Mutations in an antibody Fv against HypC

The target is the bacterial hydrogenase maturation factor HypC: MCLAIPGQVLDIEGDDPLTRTGRVSFAGIVKRANLAYTPEARTGDYVLVHAGFALTVLDEQEALKTLAYLAEYEPEDLN

The starting Fv, numbered sequentially along each chain, is: VH: QITLKESGPTLVKPTQTLTLTCTFSGFSLSTPGLSVSWIRQPPGKALEWLASIWSNDVKFYNPSLKSRLTVTKDTSKNQVVLTMTNMDPVDTATYYCARDDGKGFDYWGQGTLVTVSS VL: DIQMTQSPSSLSTSVGDRVTITCRASQDIDKWLAWYQQKPGKAPKLLIYDATKLQSGVASRFSGSGSGTDFTFTISSLQPEDVATYFCQQDFIFPFTFGQGTKLEIK

All structures and binding changes described here come from computational predictions for each mutant, and none has been measured.

1. Would dropping VL F94T from the panel mean missing a better binder than the starting design? Result: Yes, keep it; it is predicted to bind better. In CDR-L3, Phe94 rests against HypC Val30, and their backbones share a hydrogen bond. Thr94 preserves both interactions and adds a side-chain hydrogen bond to the Val30 backbone. Elsewhere, VH Phe60 gains contact with HypC Leu10. The likely advantage is that a small hydroxyl-bearing side chain can engage the backbone of this target strand, which a phenyl ring cannot do. This mutant becomes the baseline.

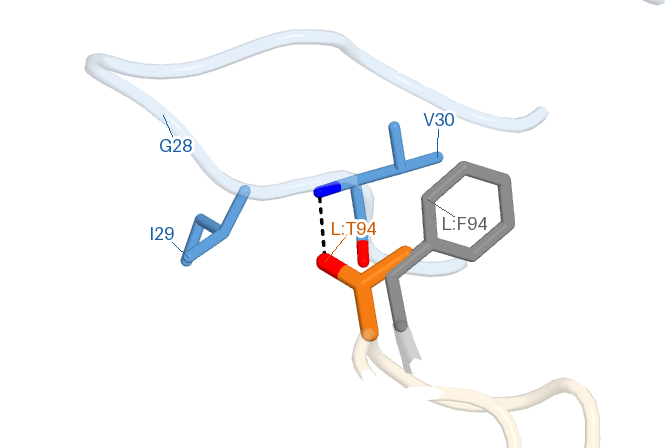
VL F94T beside HypC Gly28, Ile29 and Val30, with the old side chain in gray, the new one in orange and target residues in blue. Dashes in these pictures mark polar contacts in a single prediction; the discussion ignores those that don't recur across predictions.

2. Is binding increased, decreased or unchanged by VH W54I? Result: Decreased, and by a large margin in the prediction. In the baseline, Trp54 of CDR-H2 lies against HypC Leu10 and Val30 and forms a hydrogen bond with Asp11. The mutant cannot be placed reliably on the target, so its contacts are unknown. Isoleucine is hydrophobic, but it has neither the broad ring nor the hydrogen-bond donor of tryptophan, and this partly nonpolar, partly acidic patch probably favors both. Trp54 stays.

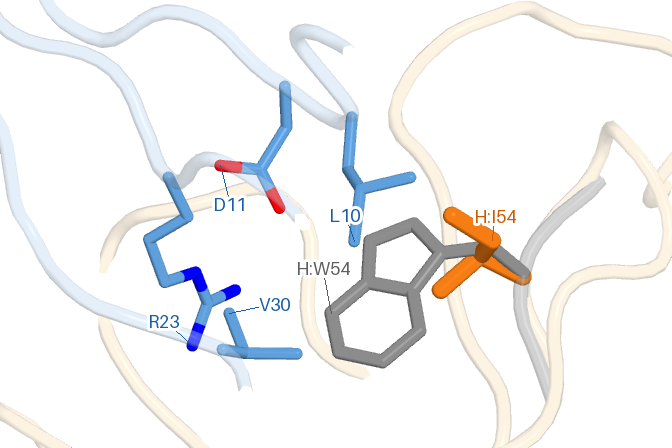
VH W54I laid onto the baseline pose, with HypC Leu10, Asp11, Arg23 and Val30.

3. Does VH K103N make this Fv a better binder? Result: No, it is predicted to make it a far worse one. Lys103 in CDR-H3 lies against HypC Glu13, although no salt bridge is modelled between them. Asparagine is shorter and uncharged, and the mutant yields no trustworthy bound structure. The modest contact made by the lysine does not by itself explain so large a decline. The baseline keeps Lys103.

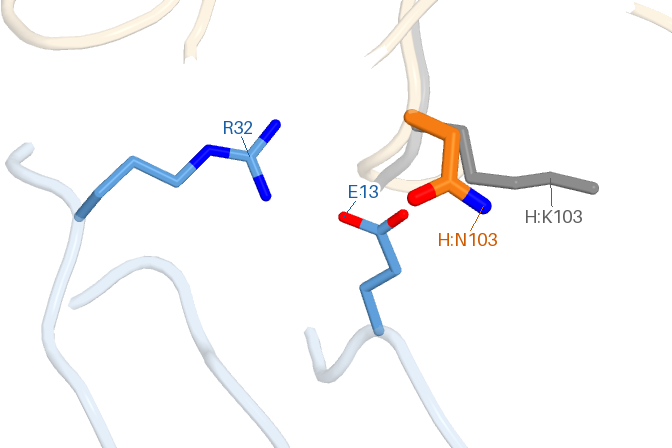
VH K103N superimposed on the baseline pose, near HypC Glu13 and Arg32.

4. If VH V58Y is left off the panel, is a better binder lost? Result: No, drop it; predicted binding declines. Val58 in CDR-H2 makes a nonpolar contact with HypC Leu10. Tyr58 gives that up, instead forming a hydrogen bond with HypC Gln8 and leaning on Ser25. The longer side chain finds new partners, but they apparently do not make up for the fit of a compact valine against the leucine. Val58 is retained.

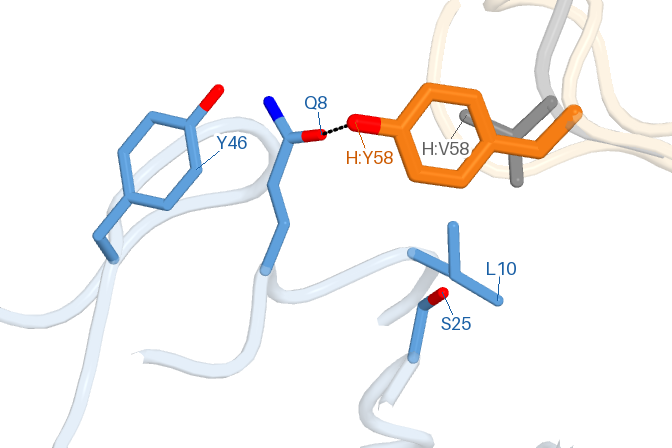
VH V58Y among HypC Gln8, Leu10, Ser25 and Tyr46.

5. How would you classify binding after VH V58L: increased, decreased or unchanged? Result: Sharply decreased, according to the prediction. Leucine is nonpolar like the valine that meets HypC Leu10, yet the mutant has no dependable docked arrangement. Size alone is an unlikely cause, because the larger tyrosine does less harm. The position may depend on the shape of valine, which branches closer to the backbone, but there are no reliable new contacts to confirm this. The baseline is unchanged.

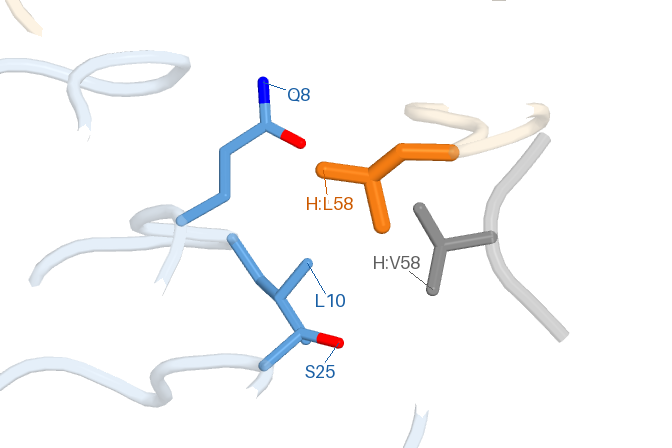
VH V58L with HypC Gln8, Leu10 and Ser25.

6. Is the Fv a better binder with VH G102S? Result: No, its computed binding is about the same. Gly102 in CDR-H3 uses its backbone to form a hydrogen bond with HypC Arg32. Ser102 keeps that bond and also touches HypC Asp11. A backbone interaction can survive a change of side chain, and there seems to be room for a small one here, though the added contact brings no clear benefit. Gly102 remains in the baseline.

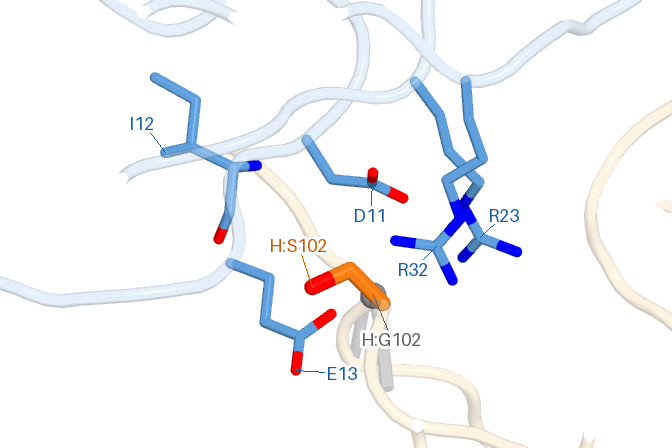
VH G102S near HypC Asp11, Glu13, Arg23 and Arg32.

7. Would setting aside VH W54Y mean overlooking a better binder? Result: No, it can go; it is expected to bind less well. Tyr54 keeps the contact with HypC Leu10 and the hydrogen bond to Asp11, and it also presses against Asp11, but it loses the contact that tryptophan makes with Val30. An aromatic ring carrying a donor seems to do part of the job, which fits a smaller penalty than that of isoleucine. The larger indole probably spans the patch better, and Trp54 stays.

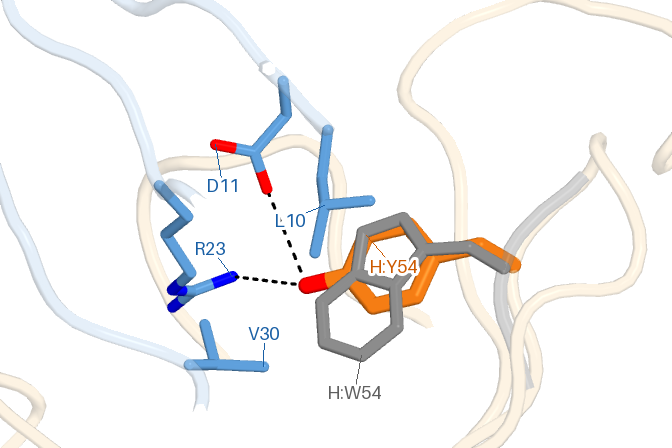
VH W54Y facing HypC Leu10, Asp11, Arg23 and Val30.

8. Does VH F60K leave binding increased, decreased or unchanged? Result: Decreased, with a large predicted loss. In the baseline, Phe60 of CDR-H2 covers HypC Leu10, Ser25, Gly28, Ile29 and Val30. No convincing complex emerges for the lysine mutant. None of those target residues is charged, so one plausible reading is that a long, positively charged side chain would be partly buried with nothing to balance its charge. The mutation is not carried forward.

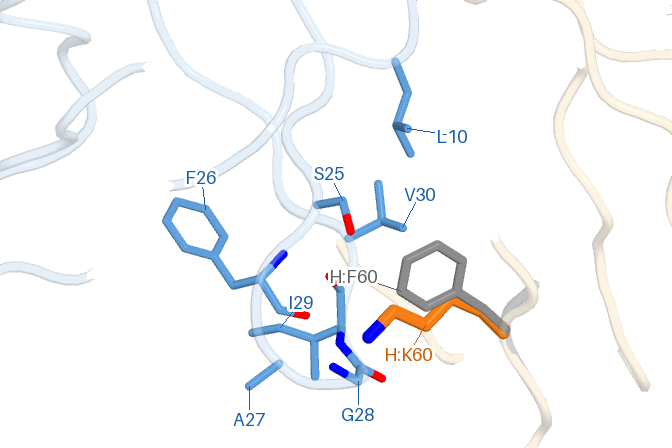
VH F60K laid onto the baseline pose, with HypC Leu10 and the stretch from Ser25 to Val30.

9. Does VL F92D make a better binder than the baseline? Result: Yes, it is predicted to. Phe92 in CDR-L3 lies against HypC Lys31 and Arg32, with a main-chain hydrogen bond to the Arg32 backbone. Asp92 retains that bond and the Lys31 contact, and adds a salt bridge to Lys31. The packing against Arg32 disappears, as does the contact between VH Phe60 and HypC Leu10. Pairing charges on this basic stretch appears to be worth more than covering it with a ring. The baseline now carries VL F92D + F94T.

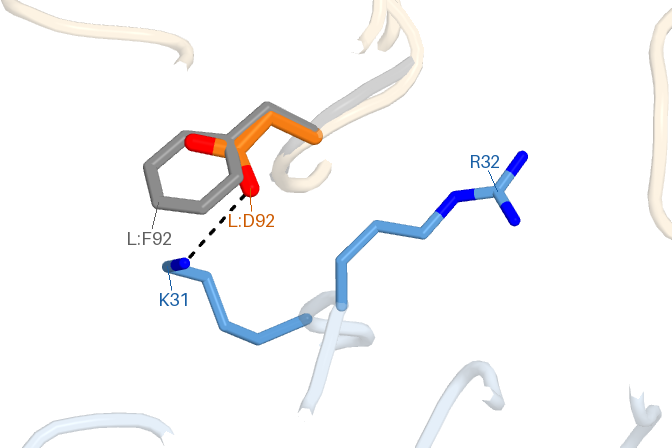
VL F92D beside HypC Lys31 and Arg32.

10. Suppose VL T94I is dropped from the panel. Does a better binder go with it? Result: No, drop it; modelled binding falls steeply. Thr94 touches HypC Val30 and bonds to its backbone through both main chain and side chain. Isoleucine branches at the same point as threonine, but it is bulkier and has no hydroxyl. Losing the side-chain bond while adding bulk could account for the decline, although the placement of this mutant is too uncertain to show its contacts. Thr94 is kept.

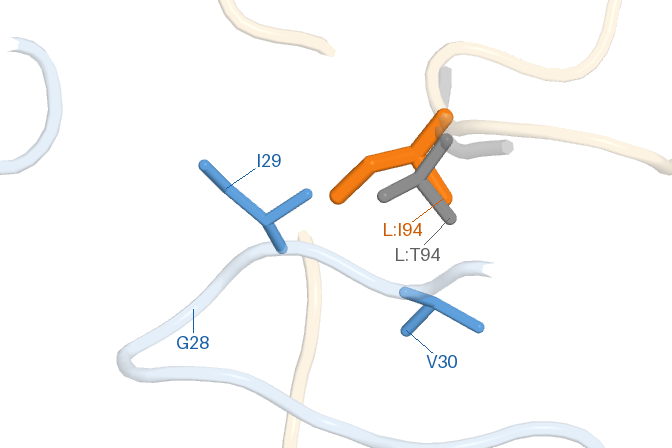
VL T94I with HypC Gly28, Ile29 and Val30.

11. Which describes binding with VH D100Y: increased, decreased or unchanged? Result: Greatly decreased, as computed. Asp100 in CDR-H3 forms a salt bridge with HypC Arg23. Tyr100 still reaches the arginine, lying against it and making a hydrogen bond, but the charge pairing is gone. The effects also spread: VH Trp54 trades its Asp11 hydrogen bond and Val30 contact for packing against HypC Asp11 and Arg23, VH Pro32 leaves HypC Thr43, and VH Phe60 regains HypC Leu10. Both the missing charge and the disturbance from a large ring probably contribute. Asp100 stays.

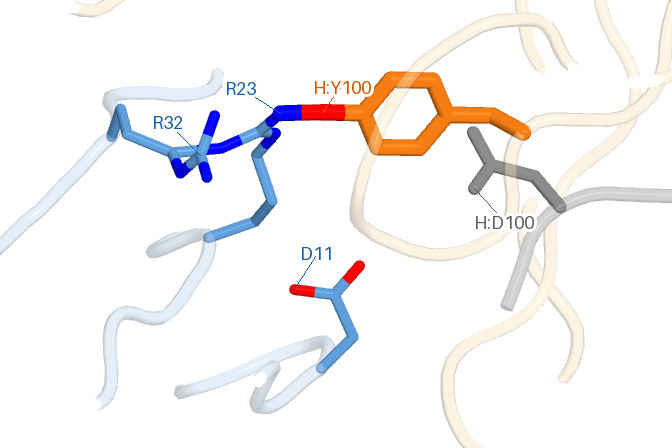
VH D100Y among HypC Asp11, Arg23 and Arg32.

12. Does VL T94Y improve this binder? Result: No, the prediction is for a much worse one. Tyr94 still touches HypC Val30, but neither its main chain nor its side chain bonds to the Val30 backbone. VH Trp54 again loses its Asp11 bond and Val30 contact while settling against HypC Asp11 and Arg23, and VH Phe60 exchanges HypC Ser25 for Leu10. Tyrosine has a hydroxyl, but at the far end of a ring it is presumably too distant to stand in for that of threonine. The baseline holds.

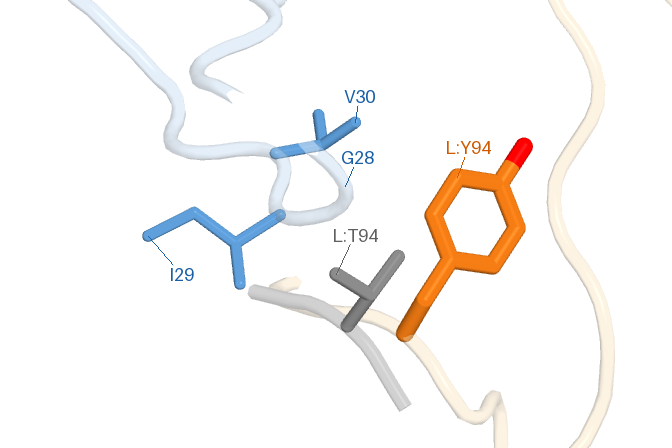
VL T94Y next to HypC Gly28, Ile29 and Val30.

13. Would a panel without VL T94V be missing a better binder? Result: No, leave it out; predicted binding is weaker. Val94 keeps the main-chain hydrogen bond and the contact with HypC Val30, and it picks up a contact with HypC Ile29 that VL Ile93 loses. What it lacks is the side-chain bond to the Val30 backbone. Valine is nearly the shape of threonine, with a methyl in place of the hydroxyl, so this is the clearest suggestion that the hydroxyl itself matters. Thr94 remains.

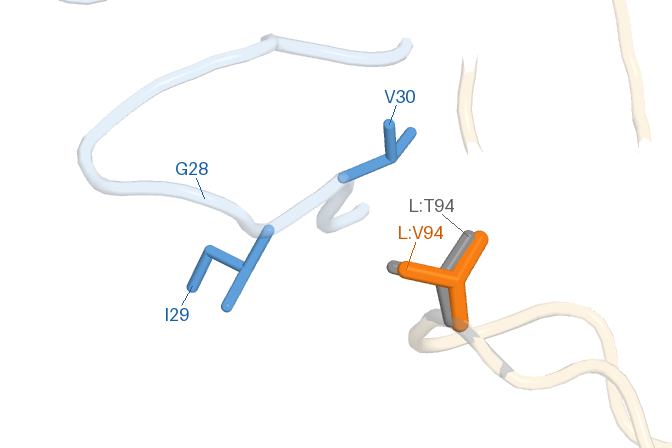
VL T94V alongside HypC Gly28, Ile29 and Val30.

14. Is binding to HypC increased, decreased or unchanged with VH F60S? Result: Increased, according to the prediction. Phe60 in the current baseline lies across HypC Ser25, Gly28, Ile29 and Val30. Ser60 gives up this packing and forms a hydrogen bond with the backbone of Gly28, in a target loop. Glycine has no side chain to shield its backbone, and a short, neutral polar residue seems to suit it better than either a ring or a long, charged lysine. The baseline becomes VH F60S with VL F92D + F94T.

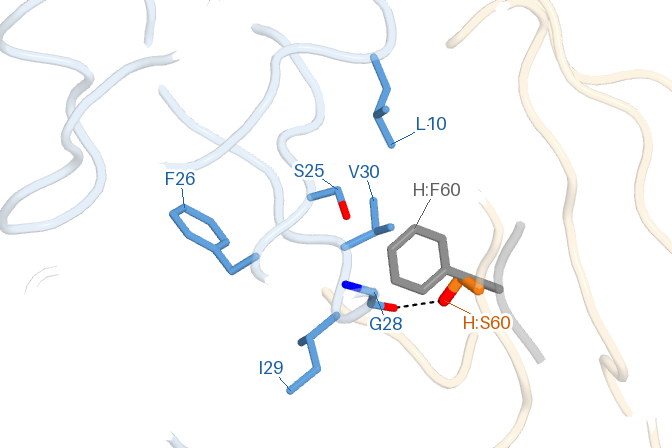
VH F60S with HypC Leu10, Ser25, Gly28, Ile29 and Val30.

15. Does VL W32T give a better binder? Result: No, it is predicted to be little different. Trp32 in CDR-L1 rests on HypC Thr21 and Arg32, whereas Thr32 reaches only the arginine. Elsewhere, VH Asn56 gains a hydrogen bond to HypC Gln8, and VL Tyr49 meets HypC Glu13. Against that, VH Asp100 comes close to the similarly charged HypC Asp11, VH Pro32 loses HypC Thr43, and VL Asp91 loses its backbone bond to HypC Arg32. These gains and losses may roughly cancel. The baseline keeps Trp32.

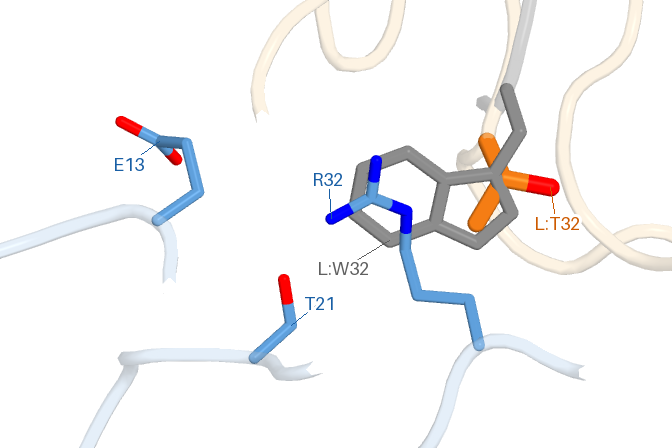
VL W32T near HypC Glu13, Thr21 and Arg32.

16. Would removing VH K103S from the panel mean passing over a better binder? Result: No, it is expected to bind about the same. Lys103 lies against HypC Glu13, while Ser103 only grazes Glu13 and Arg32. Neither the charge nor the length of lysine therefore appears essential. The large decline with asparagine may reflect something particular to that residue, such as an effect on the shape of CDR-H3, but the contacts do not settle it. Lys103 is retained.

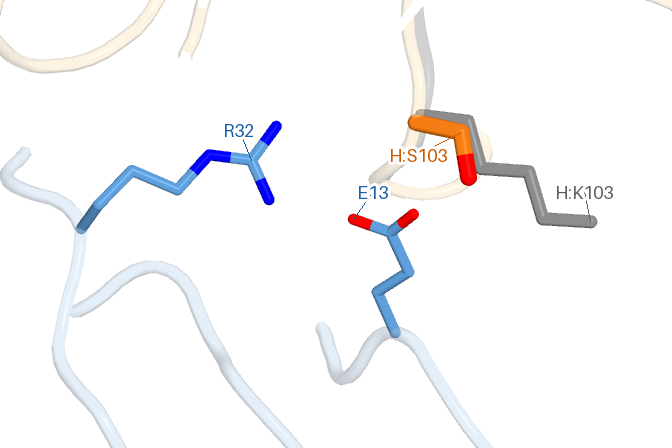
VH K103S beside HypC Glu13 and Arg32.

The best-ranked design of the series carries VH F60S with VL F92D + F94T. It is predicted to bind far better than the starting Fv, and its interface is modelled with confidence. Its sequence is: VH: QITLKESGPTLVKPTQTLTLTCTFSGFSLSTPGLSVSWIRQPPGKALEWLASIWSNDVKSYNPSLKSRLTVTKDTSKNQVVLTMTNMDPVDTATYYCARDDGKGFDYWGQGTLVTVSS VL: DIQMTQSPSSLSTSVGDRVTITCRASQDIDKWLAWYQQKPGKAPKLLIYDATKLQSGVASRFSGSGSGTDFTFTISSLQPEDVATYFCQQDDITPFTFGQGTKLEIK

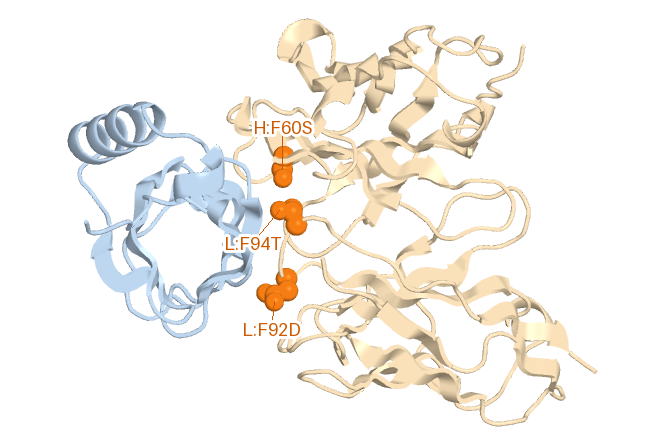
The whole final complex, with HypC in pale blue, the Fv in pale orange and the side chains of VH Ser60, VL Asp92 and VL Thr94 as orange spheres.

Against HypC, the predictions favor acidic side chains facing the target's basic residues. In the final design, VH Asp100 pairs with Arg23, VL Asp92 with Lys31, and VL Asp91, which no mutant tests, with Arg23 and Arg32. They also favor small hydroxyl-bearing residues where the target's backbone is within reach: serine at VH 60 for Gly28, and threonine at VL 94 for Val30. Around HypC Leu10, the preferred residues are a compact valine at VH 58 and a tryptophan at VH 54, whose ring extends to Val30 while bonding to Asp11.

There is some latitude at VH 102 and VH 103, which each accept serine, and at VL 32, which accepts threonine, all with little predicted change. The predictions argue against bulky or purely nonpolar side chains at VL 94, tyrosine in place of the acid at VH 100, lysine at VH 60 and asparagine at VH 103. They also disfavor isoleucine or tyrosine at VH 54 and leucine or tyrosine at VH 58, positions where even a chemically similar replacement lowers computed binding.